# An antibody Fv against a Chloroflexota nucleic acid-binding protein

The target was a nucleic acid-binding protein from Chloroflexota, possibly one domain of a larger protein. Its site comprised a helix near the C-terminus and a neighbouring stretch of loop and helix bearing both acidic and basic side chains.

Target sequence: MSRANSHIPTRTCVICRSKRPKNELLRLVKMPEGTVELDRSGRLNGRGAYICSNCDLLDDTRSNIQVHKSRLTKALKTEIDSSTLTRISKAISSQA

Starting Fv, numbered sequentially along each chain: VH: EVQLVQSGAEVKKPGESLKISCKGSGYDIRYFKMHWVRQAPGQRLEWMGSIYDARNRIAYNQKFKDRFVFSLDTSVSTAYLQISSLKAEDTAVYYCARNIGYVLDYWGQGTTVTVSS VL: DIQMTQSPSSVSASVGDRVTITCSASQGIGNDLNWYQQKPGKAPKLLIYHASTLDSGVPSRFSGSGSGTDFTLTISSLQPEDFATYYCQYNYDLALTFGGGTKLEIK

Here is the predicted structure of the unmutated complex.
């Protein structure tokens, strides 16, 4: 029986800036067609960004939400509007 | 999956008190604002206020500041609405609802409260 | 304080009809307008958020439009399961406001 002793690289959460093993983070991907999706399989093509599952501090003031939008915009090189942030946040919050 | 399960129906007399529970599962209740919404028979939905544990914030609609208390017990992932000095006009269905991105995406099934003499 | 006015308060329509429900805000609210469906005896269910984005699992016959002060919810081909009351809702930081609701009755 072989067990892969793979090195799990670390990534930085774009919201809280903590470094964690990649397998403890959720990946967001800017798809080739321009939409942003939660990459549940780890196999979606596109520019990716990583976030903690529980550091997404939702339903704060509008100024804090703008900071989160800005960080995601920078990481994904695409504008993140309010509906996209809401959709991403809903997908994140439903992870088991 | 995300679920909000509320305590059962209550029949009360004026002057009594009650405490409605709302148990959240499938997410961490600390990091999402929880709203309470009232609906009297045949009436519109009425926002009562919210509790946000991670920010230590409780906000009340001014109409509900005096007899309505929100609380949260994170050890059992449960939000509470306590109503004291019940009046007949408190007869309504009370909902808890999770807030995300300025929307209420998951709702409890509602708790029917009947206040009659 | 921002008030949300829905119209009509009720509407009767047949299966297959196109139905439009409106919601007006007393001041400009950008696209910060959500729509909920409530069937009798049930909790409200999110349909549309940020004026025009369908929630996951909502049938494509539902659509939302508008910005500023005037918003519409459209059902392009009414189905029997669409009998419900529809609410618009505005959320600004610490407060929510619901519209008065529109009761949709299927003939």
């Amino acid at each position: 029986m072989s067990r892969a002793n793979s090195h799990i690289p670390t990534r930085t959460c774009v919201i809280c800036r903590s470094k964690r093993p990649k397998n403890e983070l959720l990946r967001l991907v800017k798809m080739p067609e321009g939409t942003v999706e939660l990459d549940r399989s780890g196999r979606l093509n596109g520019r990716g960004a990583y976030i903690c599952s529980n550091c997404d501090l939702l339903d704060d003031t509008r100024s804090n939400i703008q900071v989160h939008k800005s960080r995601l915009t920078k990481a994904l090189k695409t504008e993140i509007d309010s509906s996209t942030l809401t959709r991403i946040s809903k997908a994140i919050s439903s992870q088991a | 999956e995300v679920q909000l399960v509320q305590s059962g129906a209550e029949v009360k007399k004026p002057g009594e008190s009650l405490k409605i529970s709302c148990k959240g599962s499938g997410y961490d209740i600390r990091y999402f604002k929880m709203h309470w919404v009232r609906q009297a028979p045949g009436q519109r939905l009425e926002w009562m206020g919210s509790i946000y544990d991670a920010r230590n914030r409780i906000a009340y609609n001014q109409k509900f500041k005096d007899r309505f208390v929100f609380s949260l017990d994170t050890s059992v992932s449960t939000a509470y609405l306590q109503i004291s000095s019940l009046k007949a006009e408190d007869t309504a269905v009370y909902y808890c609802a999770r807030n995300i991105g300025y929307v209420l995406d998951y709702w409890g099934q509602g708790t029917t409260v009947t206040v009659s003499s | 304080d921002i008030q949300m006015t829905q119209s009509p308060s009720s509407v009767s329509a047949s299966v297959g009809d196109r139905v439009t429900i409106t919601c007006s805000a007393s001041q400009g609210i950008g696209n910060d307008l959500n729509w909920y469906q409530q069937k009798p005896g049930k909790a409200p269910k999110l349909l549309i958020y940020h004026a025009s984005t369908l929630d996951s699992g909502v049938p494509s016959r539902f659509s939302g439009s508008g910005s500023g002060t005037d918003f519409t919810l459209t059902i392009s081909s009414l189905q029997p399961e669409d009998f419900a009351t529809y609410y618009c809702q505005y959320n600004y930081d610490l407060a929510l406001t619901f519209g008065g609701g529109t009761k949709l009755e299927i003939k």

All structures, and all verdicts on whether a mutation helped, hurt or left binding unchanged, came from computation rather than measurement. Each candidate was made from, and compared with, the best design up to that point, called the parent sequence.

## Heavy-chain loops and light-chain aspartates

Predicted binding under heavy Tyr52Thr was impaired. In CDR-H2, the tyrosine had packed on target Asp59, whereas the threonine variant could not be placed with confidence. A short, branched side chain may have filled that space poorly, and the parent sequence stood.

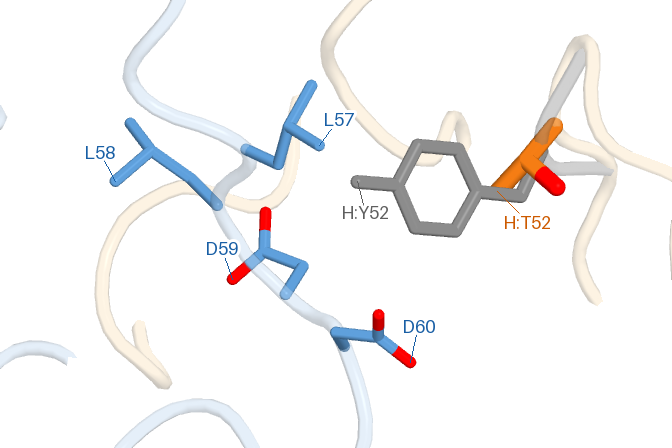
Heavy Tyr52Thr laid onto the earlier pose near target Leu58 and Asp59, with the old side chain gray, the new one orange and target residues blue. Each close-up shows one of several predicted models, with close polar atoms joined by dashes; only those that persist from model to model count as bonds in the text.

The heavy Ile100Leu candidate performed worse than the parent sequence in the model and was dropped. This CDR-H3 isoleucine had rested against target Leu58, Ser89 and Lys90; leucine yielded no reliable pose. The two are similarly hydrophobic, so the position of the branch probably mattered.

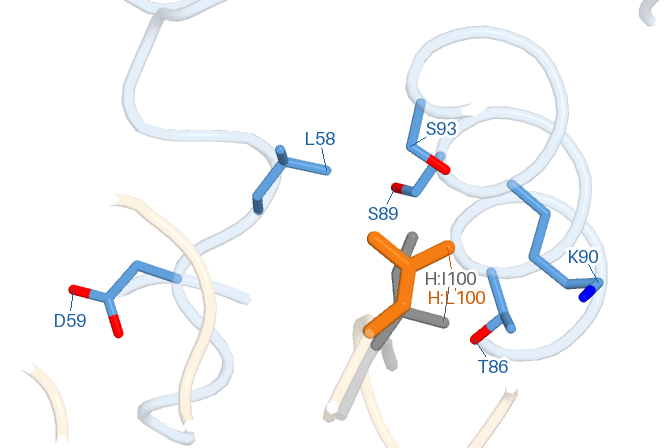
Heavy Ile100Leu with target Leu58, Ser89 and Lys90.

The computed affinity of heavy Arg55Lys + Asn99Gln came out far behind, and neither was kept. Arg55 in CDR-H2 had only grazed target Asn64, and Asn99 in CDR-H3 had no consistent target contact. The pair left the pose uncertain, and those sparse contacts did not explain the loss.

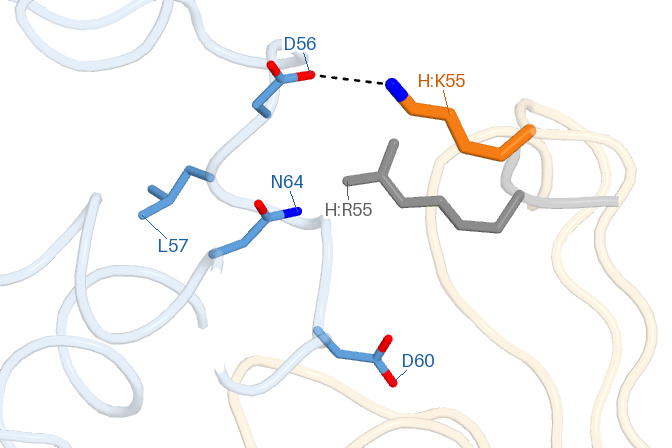
Heavy Arg55Lys with target Asp56, Asp60 and Asn64.

Heavy Tyr52Trp + light Asp93Met was predicted to bind far worse and was rejected. Tyr52 had packed on target Asp59, while Asp93 in CDR-L3 had made a salt bridge with target Arg62 and a hydrogen bond to its backbone. No dependable pose emerged. The bulkier ring, the loss of the carboxylate or both could have been responsible.

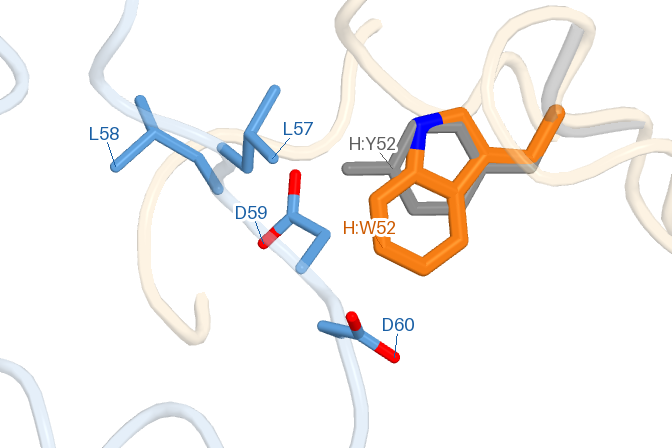
Heavy Tyr52Trp laid onto the earlier pose near target Leu58 and Asp59.

For modelled binding, light Asp55Pro was very harmful. The CDR-L2 aspartate had formed a salt bridge with target Lys90, and its replacement left the complex without a settled arrangement. Proline removes the charge and constrains the backbone, either of which might have done the damage. Asp55 stayed.

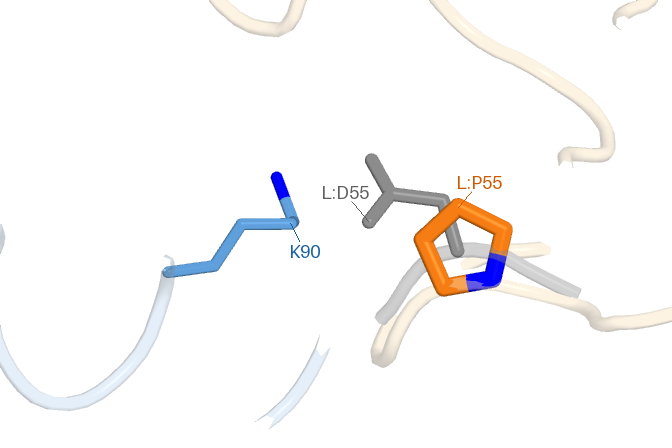
Light Asp55Pro laid onto the earlier pose near target Lys90.

## The heavy chain beside the acidic stretch

With heavy Arg55Lys alone, the predicted interface was about as good as that of the parent sequence, which was retained. Where arginine had brushed target Asn64, lysine made a salt bridge with Asp56 and packed on Asp59. Heavy Tyr52 gained a hydrogen bond to the Asp59 backbone, but light Asp93 lost its salt bridge with Arg62. This apparent trade suggested that the earlier paired loss had come from Asn99Gln or from the combination.

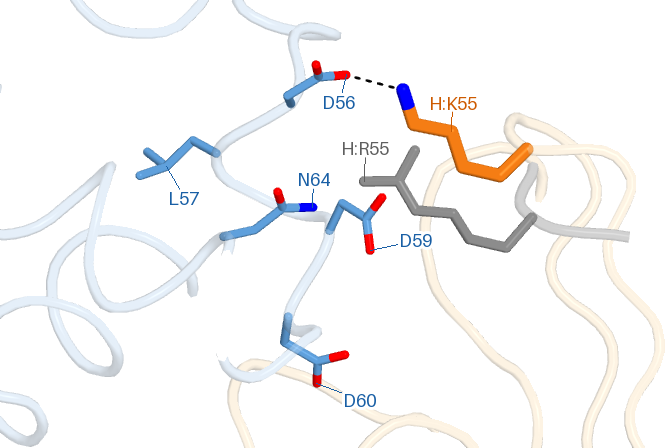
Heavy Arg55Lys with target Asp56, Asp59 and Asn64.

Computed binding under heavy Asn99Glu was weakened, so it was discarded. Asparagine had lacked a stable target contact, and glutamate gave no trustworthy pose. An added negative charge near target Asp59 and Asp60 might be unwelcome, but both substitutions tried here also lengthened the side chain, which may have disturbed CDR-H3.

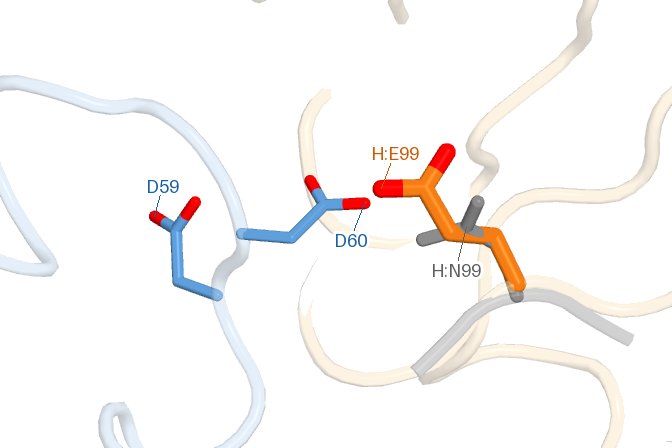
Heavy Asn99Glu with target Asp59 and Asp60.

The heavy Gly101Thr candidate outperformed the parent sequence in the prediction and replaced it. Glycine in CDR-H3 had offered a backbone hydrogen bond to target Thr86. Threonine both hydrogen-bonded to and packed on Thr86, while its backbone bonded to Asp60. Its hydroxyl and methyl groups plausibly suited a small, partly polar space between the two segments of the site. Elsewhere, heavy Tyr52 gained a hydrogen bond to the Asp59 backbone and light Asp93 lost its Arg62 salt bridge.

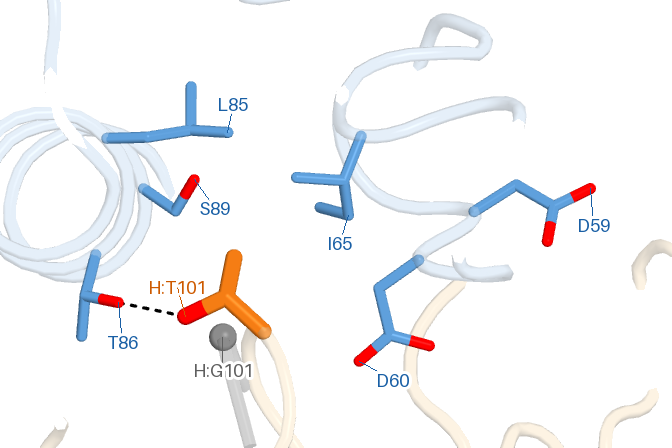
Heavy Gly101Thr with target Asp60, Ile65, Leu85 and Thr86.

The predicted affinity of heavy Phe32Ile came out ahead, and it was carried forward. In CDR-H1, phenylalanine had packed on target Leu58 and Ser93, whereas isoleucine packed only on Ser93. The contacts did not account for the gain, although a smaller hydrophobic group may have let neighbouring loops settle more easily.

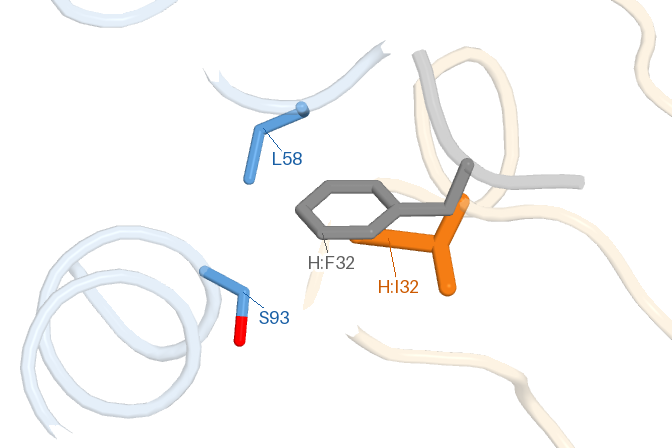
Heavy Phe32Ile with target Leu58 and Ser93.

## The light chain at Arg62 and the helix

Light Asp32Tyr + Tyr49Trp was expected to bind much more weakly and was not adopted. Asp32 in CDR-L1 had made a salt bridge with target Arg62, and the framework residue Tyr49 had lain against Ser83 and Thr86. The variant could not be positioned reliably. Losing the charge pair and crowding the helix were both plausible causes, and this candidate could not separate them.

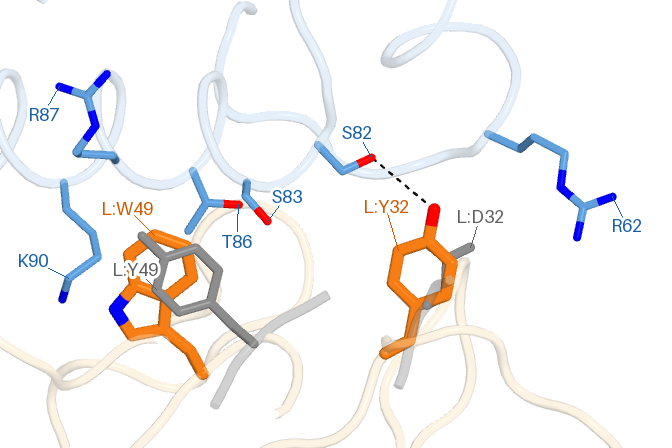
Light Asp32Tyr + Tyr49Trp with target Arg62, Ser83 and Thr86.

For predicted binding, light Asn31Ser was inconsequential, and the parent sequence kept asparagine. This CDR-L1 residue had just reached target Ser82, and serine made no lasting contact. The position appeared peripheral.

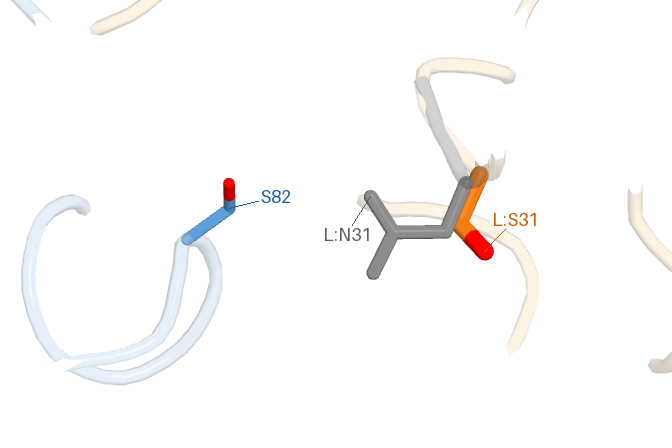
Light Asn31Ser with target Ser82.

With light Tyr49Lys, the modelled interface was far worse, so tyrosine remained. Its packing on target Ser83 and Thr86 gave way to an uncertain pose. Lysine lacks the flat ring and would bring positive charge near target Arg87 and Lys90, which probably made it a poor match.

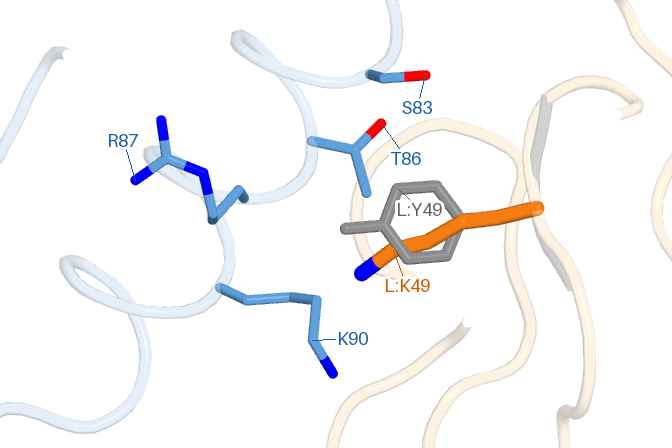
Light Tyr49Lys laid onto the earlier pose near target Ser83, Thr86, Arg87 and Lys90.

Predicted binding under light Tyr92Asp was improved, giving a new parent sequence. Both the old and new CDR-L3 residues made only glancing contact with target Arg62, while heavy Ile32 gained packing on Leu58. No direct salt bridge explained the result, but extra negative charge near the arginine may have helped at longer range.

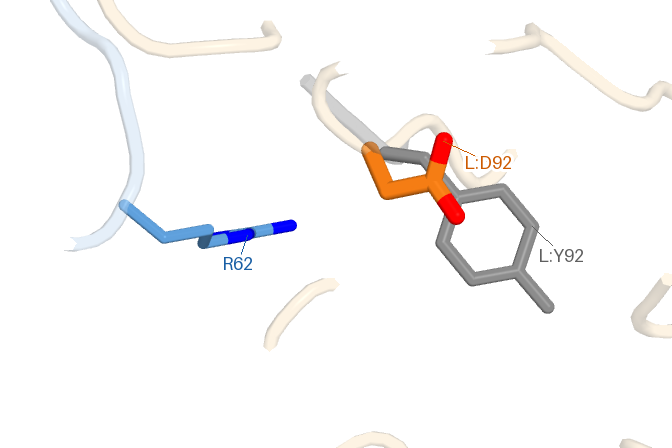
Light Tyr92Asp with target Arg62.

The light Asn91Trp candidate performed on par with the parent sequence in the model and was not kept. Tryptophan preserved this CDR-L3 position's backbone hydrogen bond to target Arg62 and added packing on it, and light Tyr90 also gained a hydrogen bond to Arg62. However, heavy Thr101 lost its packing on Leu85, and heavy Tyr102 lost its packing on Thr61 and its bond to the Asp60 backbone. The light chain seemed to gain at the expense of CDR-H3.

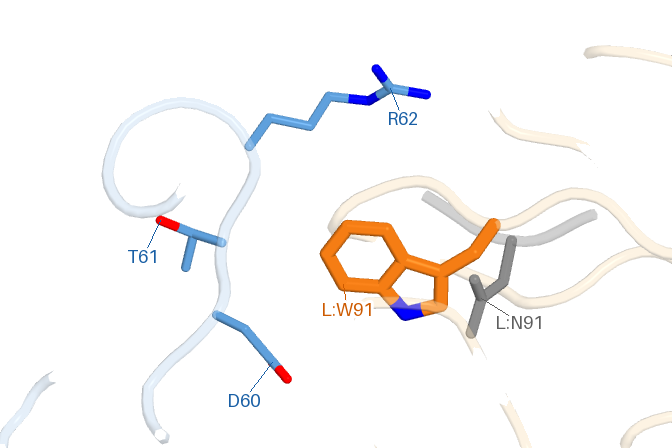
Light Asn91Trp with target Asp60, Thr61 and Arg62.

## CDR-H2 and CDR-H3

The computed affinity of heavy Tyr52Asp + Asp53Glu came out ahead, and both entered the parent sequence. Packing on target Asp59 was replaced by a close approach of like charges, and position 53 had no persistent target contact before or after. Heavy Thr101 gained packing on Asp60 but lost it on Thr86. Two contacts present by then also disappeared: the salt bridge from heavy Arg55 to Asp56 and the hydrogen bond from heavy Asn99 to Asp60. These changes did not explain the improvement, and neither mutation could be credited alone, but a ring at position 52 was evidently dispensable in this setting.

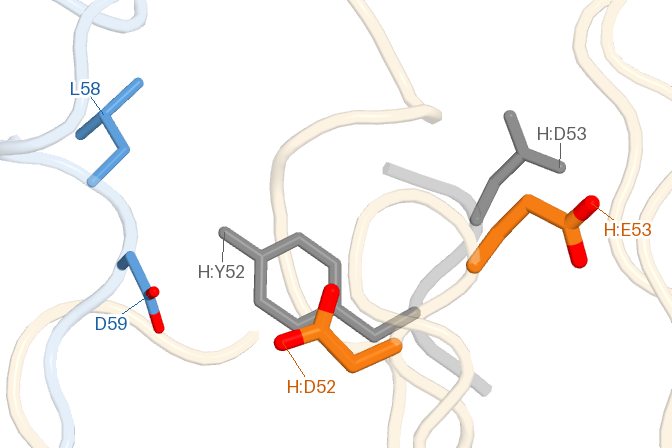
Heavy Tyr52Asp + Asp53Glu with target Leu58 and Asp59.

Heavy Ile100Asp + Thr101Pro was predicted to bind far worse and was set aside. Ile100 had packed on target Ser89 and Lys90, while Thr101 had hydrogen-bonded to Asp60 and Thr86 and packed on Asp60, Ile65 and Leu85. No convincing pose remained. Aspartate put charge in place of a hydrophobic contact, and proline removed a hydroxyl and a backbone NH, so either could have disrupted the loop.

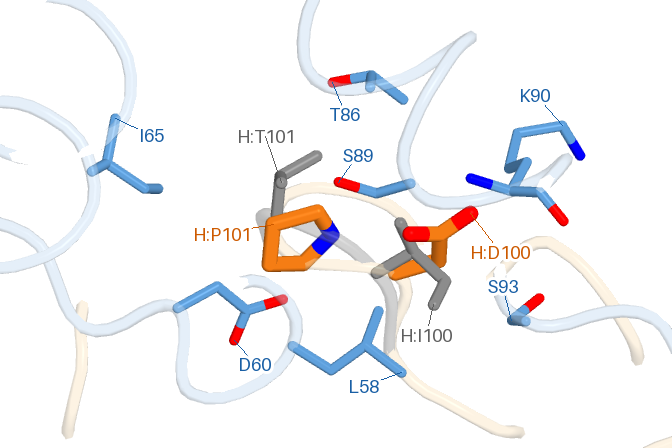
Heavy Ile100Asp + Thr101Pro laid onto the earlier pose near target Asp60, Thr86, Ser89 and Lys90.

## The whole interface

The best design carried heavy Phe32Ile + Tyr52Asp + Asp53Glu + Gly101Thr and light Tyr92Asp. Its predicted binding was far better than that of the starting Fv, and its interface was modelled with confidence.

Final sequence: VH: EVQLVQSGAEVKKPGESLKISCKGSGYDIRYIKMHWVRQAPGQRLEWMGSIDEARNRIAYNQKFKDRFVFSLDTSVSTAYLQISSLKAEDTAVYYCARNITYVLDYWGQGTTVTVSS VL: DIQMTQSPSSVSASVGDRVTITCSASQGIGNDLNWYQQKPGKAPKLLIYHASTLDSGVPSRFSGSGSGTDFTLTISSLQPEDFATYYCQYNDDLALTFGGGTKLEIK

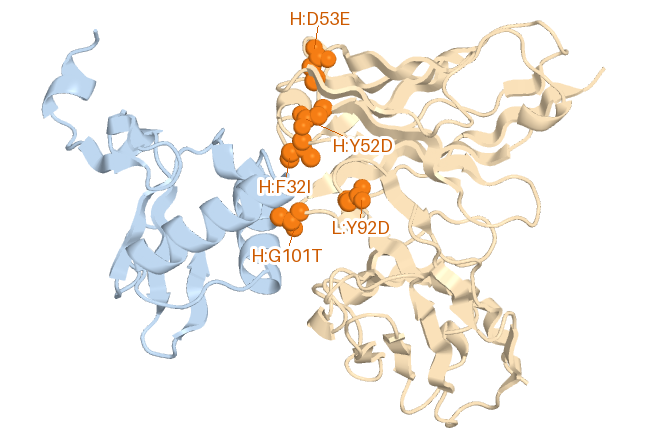
The final complex, with the target pale blue, the binder pale orange and side chains that differ from the start as orange spheres.

The predictions favored a CDR-H3 that spanned both segments of the site: a branched hydrophobic Ile100 against target Ser89 and Lys90, a small polar Thr101 linking Asp60 with Thr86, and an aromatic Tyr102 along Asp60, Thr61, Arg62 and Ile65. Beside them, heavy Arg98 hydrogen-bonded to Ser93, and isoleucine was preferred to phenylalanine at heavy position 32, against Leu58 and Ser93.

Complementary charges surrounded this centre in the model. Target Lys90 paired with heavy Asp105 and light Asp55, target Arg62 with light Asp32, and target Asp59 with heavy Arg55 and Arg57. Acidic light Asp92 and Asp93 lay near Arg62, while the rings of light Tyr49 and His50 covered the helix around Ser83 and Thr86.

The predictions argued against leucine at heavy 100, longer side chains at heavy 99, lysine at light 49 and proline at light 55. Paired mutations that removed an acid facing Arg62, or replaced Ile100 and Thr101 together, also fared badly. Heavy 52 offered no simple rule: threonine was disfavored alone, while aspartate was favored in company with Glu53.